The starting design is a nanobody that sits against a largely helical surface of its target, a DUF6378 domain-containing protein from Pseudomonadaceae. All structures and binding outcomes here come from prediction, and none has been measured.

Target sequence: MRAPDFLKAGLGHMQDRAVTYDKPQGERSMGMTVALANVLLAEKLREPLSEEDGWNFMELLKLVRSKQGEFKADNYEDRAAYAGLAGEAAFDERGPKAADQDCIFIEAAPPAGGRS

Starting nanobody: QVQLVESGGGSVQAGGSLRLSCAASGNTDGIFLTGWFRQAPGKEREGVAALLILGRTVYYADSVKGRFTVSLDNAKNTVYLQMNSLKPEDTALYYCAALADDDDDDSDPGYPSGYWGQGTQVTVSA

In silico complex, binder last:
């Protein structure tokens, strides 16, 4: 396999995951995962986890897995997909707003930390 | 593959109690974490409680500690939220949520599947 093949396979995994795991209305299960983790870990966290944090954690798991045992291409392919998803989450949260547009009815950000 | 159905919502006066139920059906074997969320009009969805299924450890948001209790009936695949000493600020649409590991065997930690219920309304009058 050459470097572009890993990226192409990672794109395929990302698309397959969207069909299998995410809700039709566009809510990704990482959003729920992080929201539940924020309840679970509220007393240990200085700030709530973001969806980007969730994707970065998955990338770390694949990195650790890639150092264990024999070569498995999916360890690298999945890291590529998670990096893209982390970037998308970061862009949605703090990227430039195209002078536009998207109306305000996007929700699903977890609440700020549980101090109230 | 998993369906979650909430029930038990309704209207009560401040100081009252309600018990919400979340019944899980379908392929529930992989569920390892479940929780309750709520969303008031014009506000963001917030976590209320989380339950780790295996250890039956429950975590609560500070705003509900001491008033809300989560319990699990494994035989019915049902999680309950007992809400006591209700306040007007508890008024919200309450959602049940579950995370399941539908990964291949244990050789590769998969991407967890998330499931939401459709919500049940809780209204607390002053």

Numbering is sequential along each chain and follows no antibody scheme. The nanobody's Leu33, Phe37, Ala50, Leu52, Tyr59 and Leu99 cover a hydrophobic strip formed by target Met32, Leu36, Val39 and Leu40. Its long CDR3 reaches a more charged region around target Arg17, Lys62 and Arg65, while framework residues Arg45 and Lys65 form salt bridges with target Glu27 and Glu43, respectively.

In trial 1, changing Leu99 to Arg in CDR3 is predicted to lower binding. The leucine packs against target Met32, Thr33 and Leu36, whereas the arginine variant cannot be placed reliably. A charge is probably hard to bury on this mostly nonpolar patch. The starting design stays.

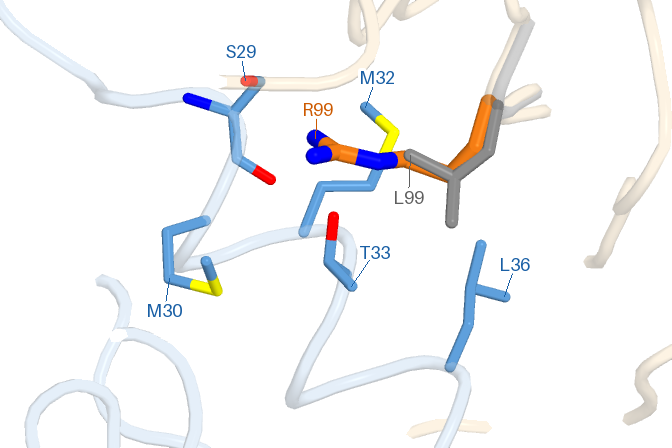
Leu99 to Arg laid onto the earlier pose near target Met32, Thr33 and Leu36, with the old side chain gray, the new one orange and target residues blue. The close-ups each come from a single predicted structure, whose polar contacts are dashed; the discussion ignores those that don't recur across predictions.

Trial 2 changes Tyr59 to Gly in CDR2, and Ser107 to Asp and Pro112 to Phe in CDR3. If these mutations are made, binding is likely to be far better. Gly59 only grazes target Val39 and Leu40, where the tyrosine packed. Position 107 loses its backbone hydrogen bond to target Arg65 and puts a negative charge near target Asp74, while Phe112 keeps the backbone hydrogen bond to target Ser29. The nanobody's Asp108 gives up its salt bridge to target Arg65 and now pairs with target Arg17. These contacts do not readily explain the gain, and no one mutation can be credited. All three are carried forward.

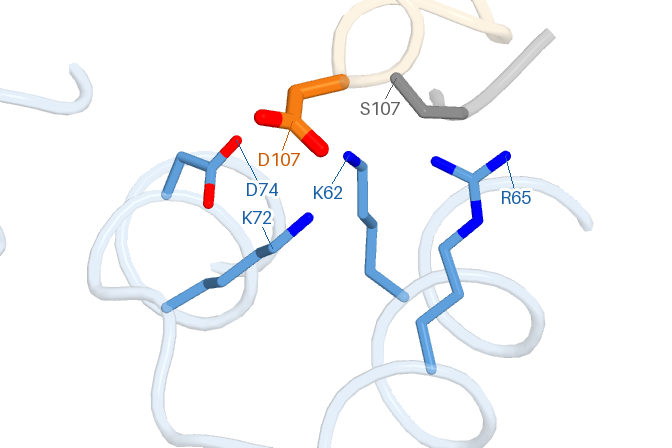
Ser107 to Asp near target Lys62, Arg65 and Asp74, with the old binder laid onto the new pose.

With Gly59 to Ile, Asp108 to Tyr and Phe112 to Met in trial 3, predicted binding weakens sharply relative to the best design so far. No dependable pose emerges, so the new contacts are unknown. Tyrosine cannot reproduce the salt bridge from Asp108 to target Arg17, a plausible cost, though the other two mutations may also matter. None is kept.

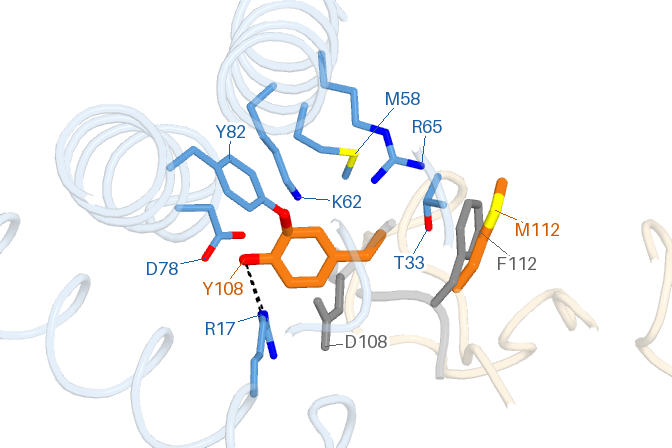
Asp108 to Tyr and Phe112 to Met, with target residues including Arg17, Thr33 and Lys62.

In trial 4, Tyr111 to Trp in CDR3 strengthens predicted binding. The tyrosine lies against target Arg17, Tyr21, Trp55 and Tyr82. Tryptophan keeps the first three and reaches target Met14 and Leu85, suggesting that its larger ring fills this site more fully. Nearby, Phe112 now packs against target Thr33, and backbone hydrogen bonds form from Pro109 to target Tyr82 and from Gly114 to target Lys23. Arg45 loses its salt bridge to target Glu27. Trp111 joins the best design so far.

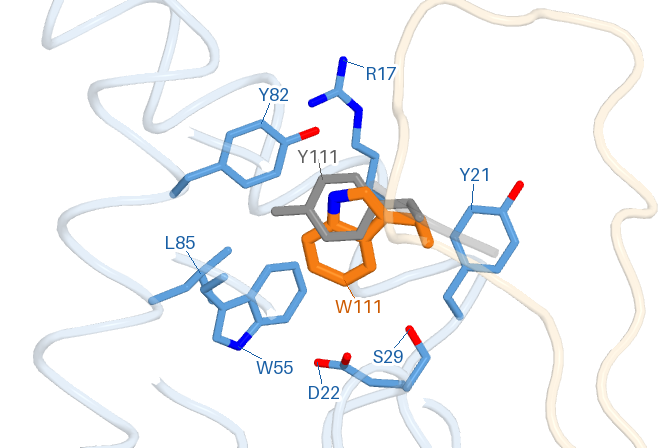
Tyr111 to Trp among target Arg17, Tyr21, Trp55, Tyr82 and Leu85.

Trial 5 combines Gly30 to Ser in CDR1 with Pro109 to Asp and Ser113 to Tyr in CDR3: this variant is predicted to bind better. Pro109 rests on target Met58, Leu61 and Lys62. Asp109 instead forms salt bridges with target Lys62 and Arg65, keeping the packing on that lysine and the backbone bond to target Tyr82. Tyr113 lies against target Thr20 and Tyr21, where serine only brushed the latter. Position 30 makes no lasting contact either way. Charge pairing and added aromatic surface may both help, and all three mutations are carried forward.

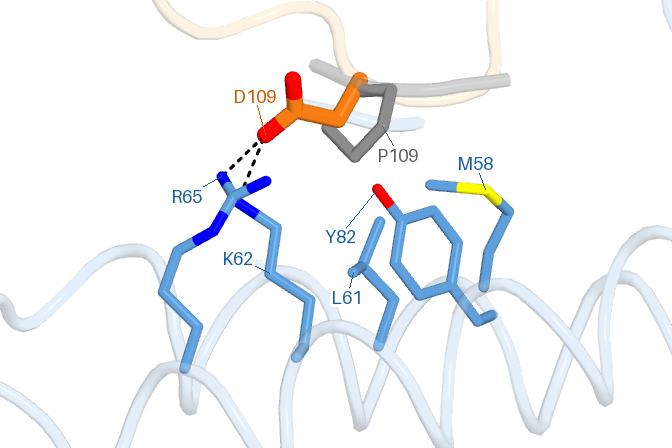
Pro109 to Asp beside target Met58, Leu61, Lys62, Arg65 and Tyr82.

In trial 6, introducing Thr34 to Asn in CDR1, with Leu54 to Ser and Thr57 to Lys in CDR2, is expected to leave binding about the same. Position 34 still skims target Leu36, and position 54 has no stable contact before or after. Lys57 packs against target Leu40, which threonine hardly reached, but the set brings no evident benefit and is not kept.

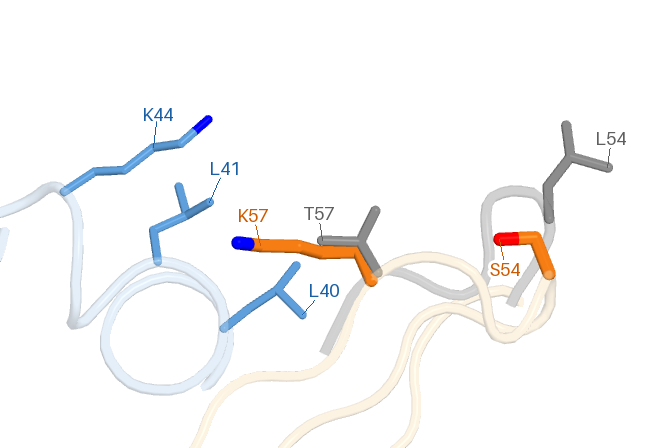
Thr57 to Lys and Leu54 to Ser, with target Leu40, Leu41 and Lys44.

Trial 7 changes Gly55 to Thr, Arg56 to Glu and Thr57 to Lys, all in CDR2. If these are made, binding is likely to be comparable. Positions 55 and 56 have no steady partner in either design, which may be why even a charge reversal is tolerated. Lys57 only grazes target Leu40 and Leu41, and the nanobody's Leu33 loses its packing on target Leu40. The best design so far stands.

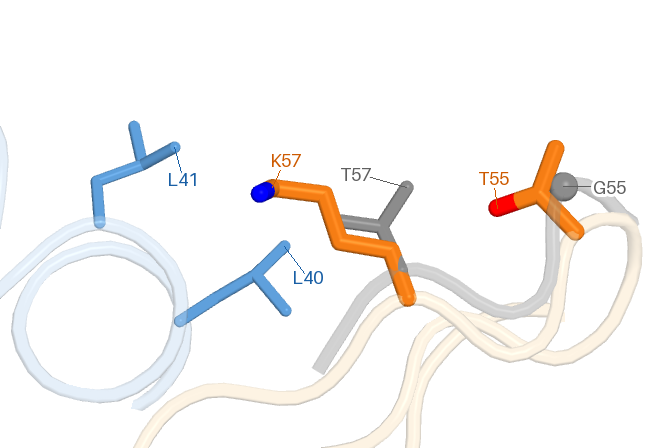
Thr57 to Lys and Gly55 to Thr, with target Leu40 and Leu41.

With Gly59 to Phe, Asp109 to Glu and Trp111 to Leu in trial 8, modelled binding weakens greatly. Phe59 gains packing on target Leu40, while the nanobody's Ala50 loses it. Glu109 keeps the salt bridge to target Arg65 but loses the links to target Lys62 and Tyr82. Leu111 still meets target Arg17, Tyr21 and Trp55 and adds Met58, but no longer reaches target Ala18, Ser29 or Leu85. Preserving charge and hydrophobicity may not be enough when length and shape change, though the effects cannot be separated. The set is dropped.

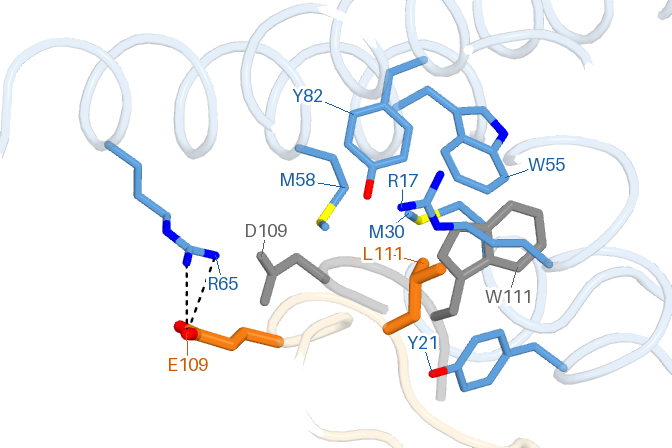
Trp111 to Leu and Asp109 to Glu near target Arg17, Tyr21, Trp55 and Arg65.

In trial 9, combining Leu33 to Ile in CDR1 with Gly59 to Tyr and Tyr113 to Ser greatly weakens predicted binding. Ile33 holds target Leu36 but lets go of target Leu40, and Ser113 gives up the packing on target Thr20 and Tyr21. Tyr59 again covers target Val39 and Leu40, but Ala50 loses its contact with that leucine, as it did alongside Phe59. A ring at 59 may compete with its neighbor for this surface. None of the three is kept.

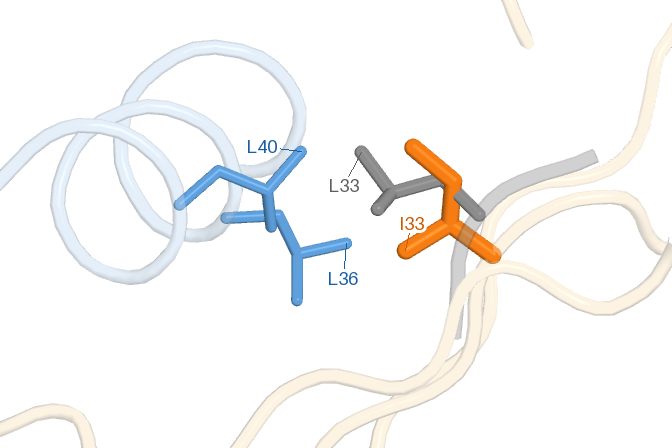
Leu33 to Ile beside target Leu36 and Leu40.

Trial 10 takes Gly35 to Leu in CDR1, Phe112 to Leu and Tyr113 to Ser: this variant is predicted to bind far worse. It has no reliable pose. Gly35 lies just within reach of target Leu36, so a leucine might crowd that spot, and the other mutations remove rings that rest on target Thr33, Thr20 and Tyr21. The variant is set aside.

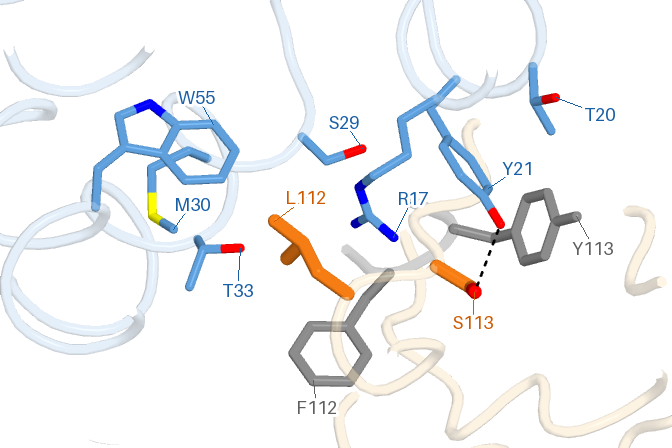
Phe112 to Leu and Tyr113 to Ser, with target Thr20, Tyr21, Ser29 and Thr33.

In trial 11, introducing Tyr113 to Ser alone is predicted to lower binding. Packing against target Thr20 and Tyr21 shrinks to a light touch on the latter, which suggests that the ring provides useful contact surface. The drop is smaller than in trials 9 and 10, so the other mutations there probably carry their own cost. Tyr113 stays.

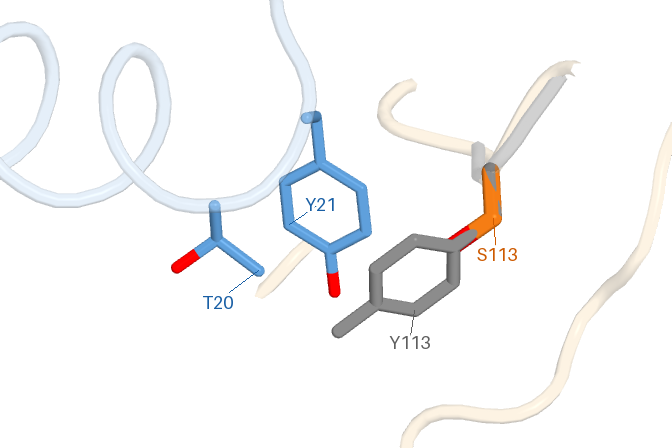
Tyr113 to Ser beside target Thr20 and Tyr21.

If Leu33 is changed to Pro, as in trial 12, binding is likely to be far poorer. Leucine spans target Leu36 and Leu40, whereas proline makes no lasting contact. The pose shifts, and the nanobody's Asp107 and Asp108 lose their hydrogen bonds to target Arg17 and Tyr21, although Trp111 gains one to target Tyr82. Proline probably removes a hydrophobic anchor and may also strain the backbone. Leu33 stays.

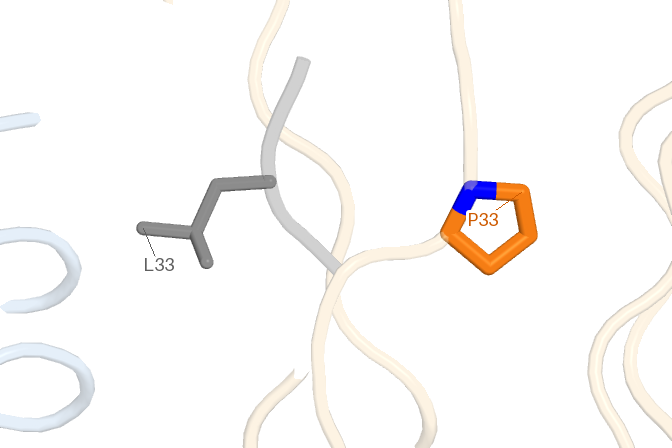
Leu33 to Pro, with the old binder laid onto the new pose.

With Leu33 to Phe, Leu52 to Ile and Tyr115 to Ile in trial 13, one in each CDR, predicted binding weakens. Phe33 keeps target Leu36 and Leu40 and adds target Ala37. Ile52 still packs against target Leu40, and position 115 still only skims target Lys23 and Met32. The contacts do not explain the decline, and the mutations are not kept.

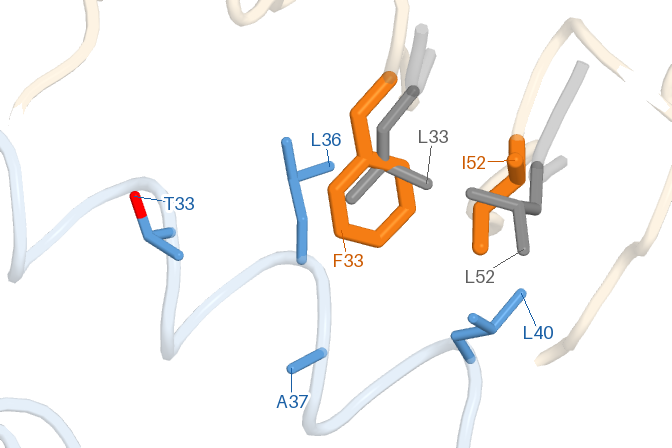
Leu33 to Phe and Leu52 to Ile near target Thr33, Leu36, Ala37 and Leu40.

In trial 14, the CDR3 combination of Asp105 to Asn, Asp109 to Ile and Gly110 to Met sharply weakens computed binding. The pose moves, and Ile109 lies against target His13, Arg17, Asp78 and Tyr82, without the salt bridges to target Lys62 and Arg65. Position 110 trades faint contacts with target Met30, Trp55 and Met58 for one with target Tyr82, and position 105 has no steady contact either way. Lost charge pairing is a likely contributor, and added bulk at 110 may also displace the loop. The best design so far is unchanged.

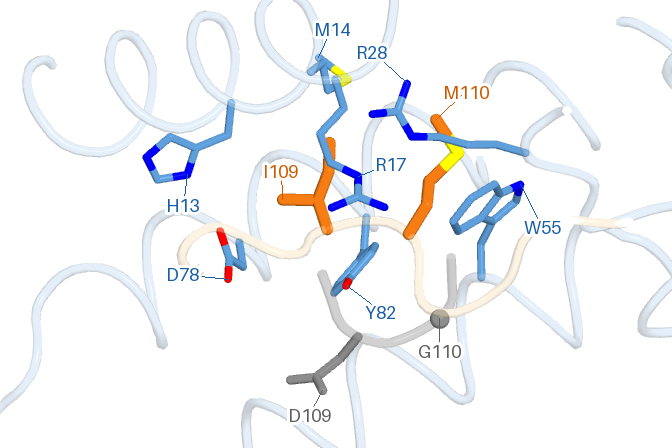
Asp109 to Ile and Gly110 to Met near target His13, Arg17, Asp78 and Tyr82, with the old binder laid onto the new pose.

Trial 15 takes Gly59 to Ser, Tyr113 to Phe and Tyr115 to Phe: this variant is expected to bind worse. Ser59 packs against target Leu40 and hydrogen bonds to its backbone, Phe113 keeps target Thr20 and Tyr21, and Phe115 remains marginal. The cost may lie elsewhere. Although the nanobody's Asp102 gains contact with target Tyr21, Leu33 loses target Leu40, and both the Asp107 backbone bond and the Asp108 packing on target Arg17 disappear. The set is dropped.

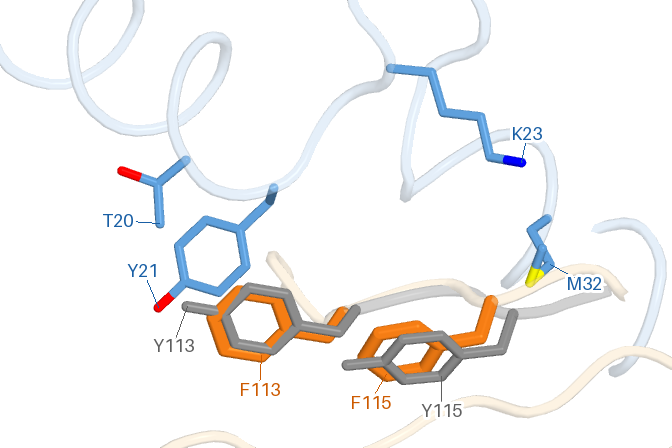
Tyr113 to Phe and Tyr115 to Phe, with target Thr20, Tyr21, Lys23 and Met32.

In trial 16, introducing Phe112 to Ile is predicted to lower binding a great deal. The backbone hydrogen bond to target Ser29 survives, but packing against target Thr33 is lost. Since this is the only mutation, the side chain itself appears important, perhaps because a flat ring reaches a surface that the shorter, branched isoleucine cannot. Phe112 stays.

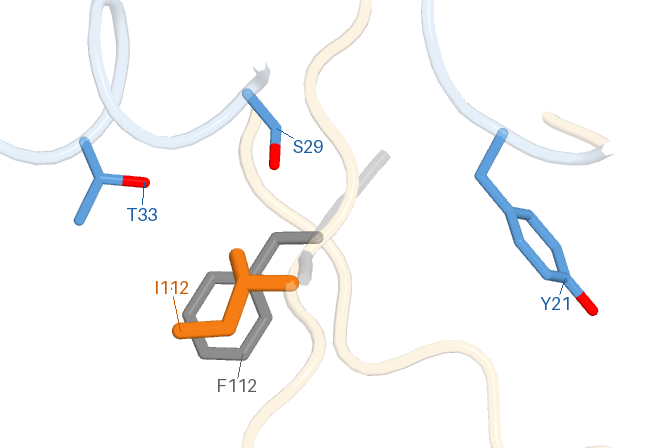
Phe112 to Ile near target Tyr21, Ser29 and Thr33.

The best design overall is the one from trial 5, carrying Gly30 to Ser, Tyr59 to Gly, Ser107 to Asp, Pro109 to Asp, Tyr111 to Trp, Pro112 to Phe and Ser113 to Tyr. It is predicted to bind far better than the starting design, and its interface is modelled with confidence.

Final nanobody: QVQLVESGGGSVQAGGSLRLSCAASGNTDSIFLTGWFRQAPGKEREGVAALLILGRTVGYADSVKGRFTVSLDNAKNTVYLQMNSLKPEDTALYYCAALADDDDDDDDDGWFYGYWGQGTQVTVSA

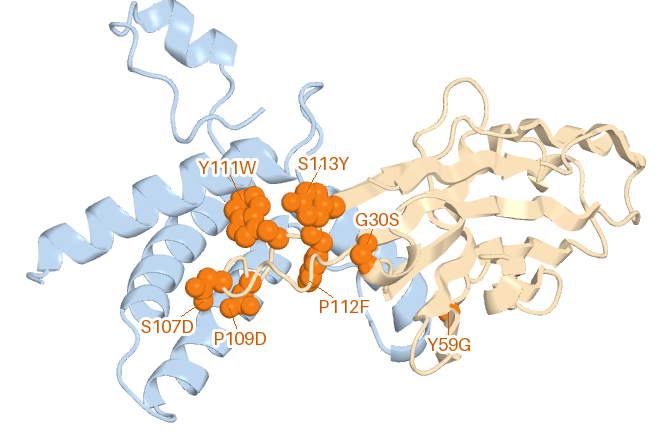
The whole final complex, with the target pale blue, the binder pale orange and side chains that differ from the start as orange spheres.

Against this target, the predictions favor an aromatic run in CDR3, with each position supported by a single mutation: Trp111 among target Arg17, Tyr21, Trp55 and Leu85, Phe112 on target Thr33, and Tyr113 on target Thr20 and Tyr21. They also favor short acidic side chains just before it, with Asp108 pairing with target Arg17 and Asp109 with target Lys62 and Arg65, though that evidence comes from combined mutations. On the target's hydrophobic strip, they favor leucine at nanobody positions 33 and 99. Glycine at 59 accompanies the better designs but is never tested alone.

The predictions disfavor proline at 33, arginine at 99, and non-aromatic replacements at 111 to 113, even hydrophobic ones. The mutations tried at nanobody positions 34 and 54 to 57, at or beyond the edge of the interface, make little predicted difference.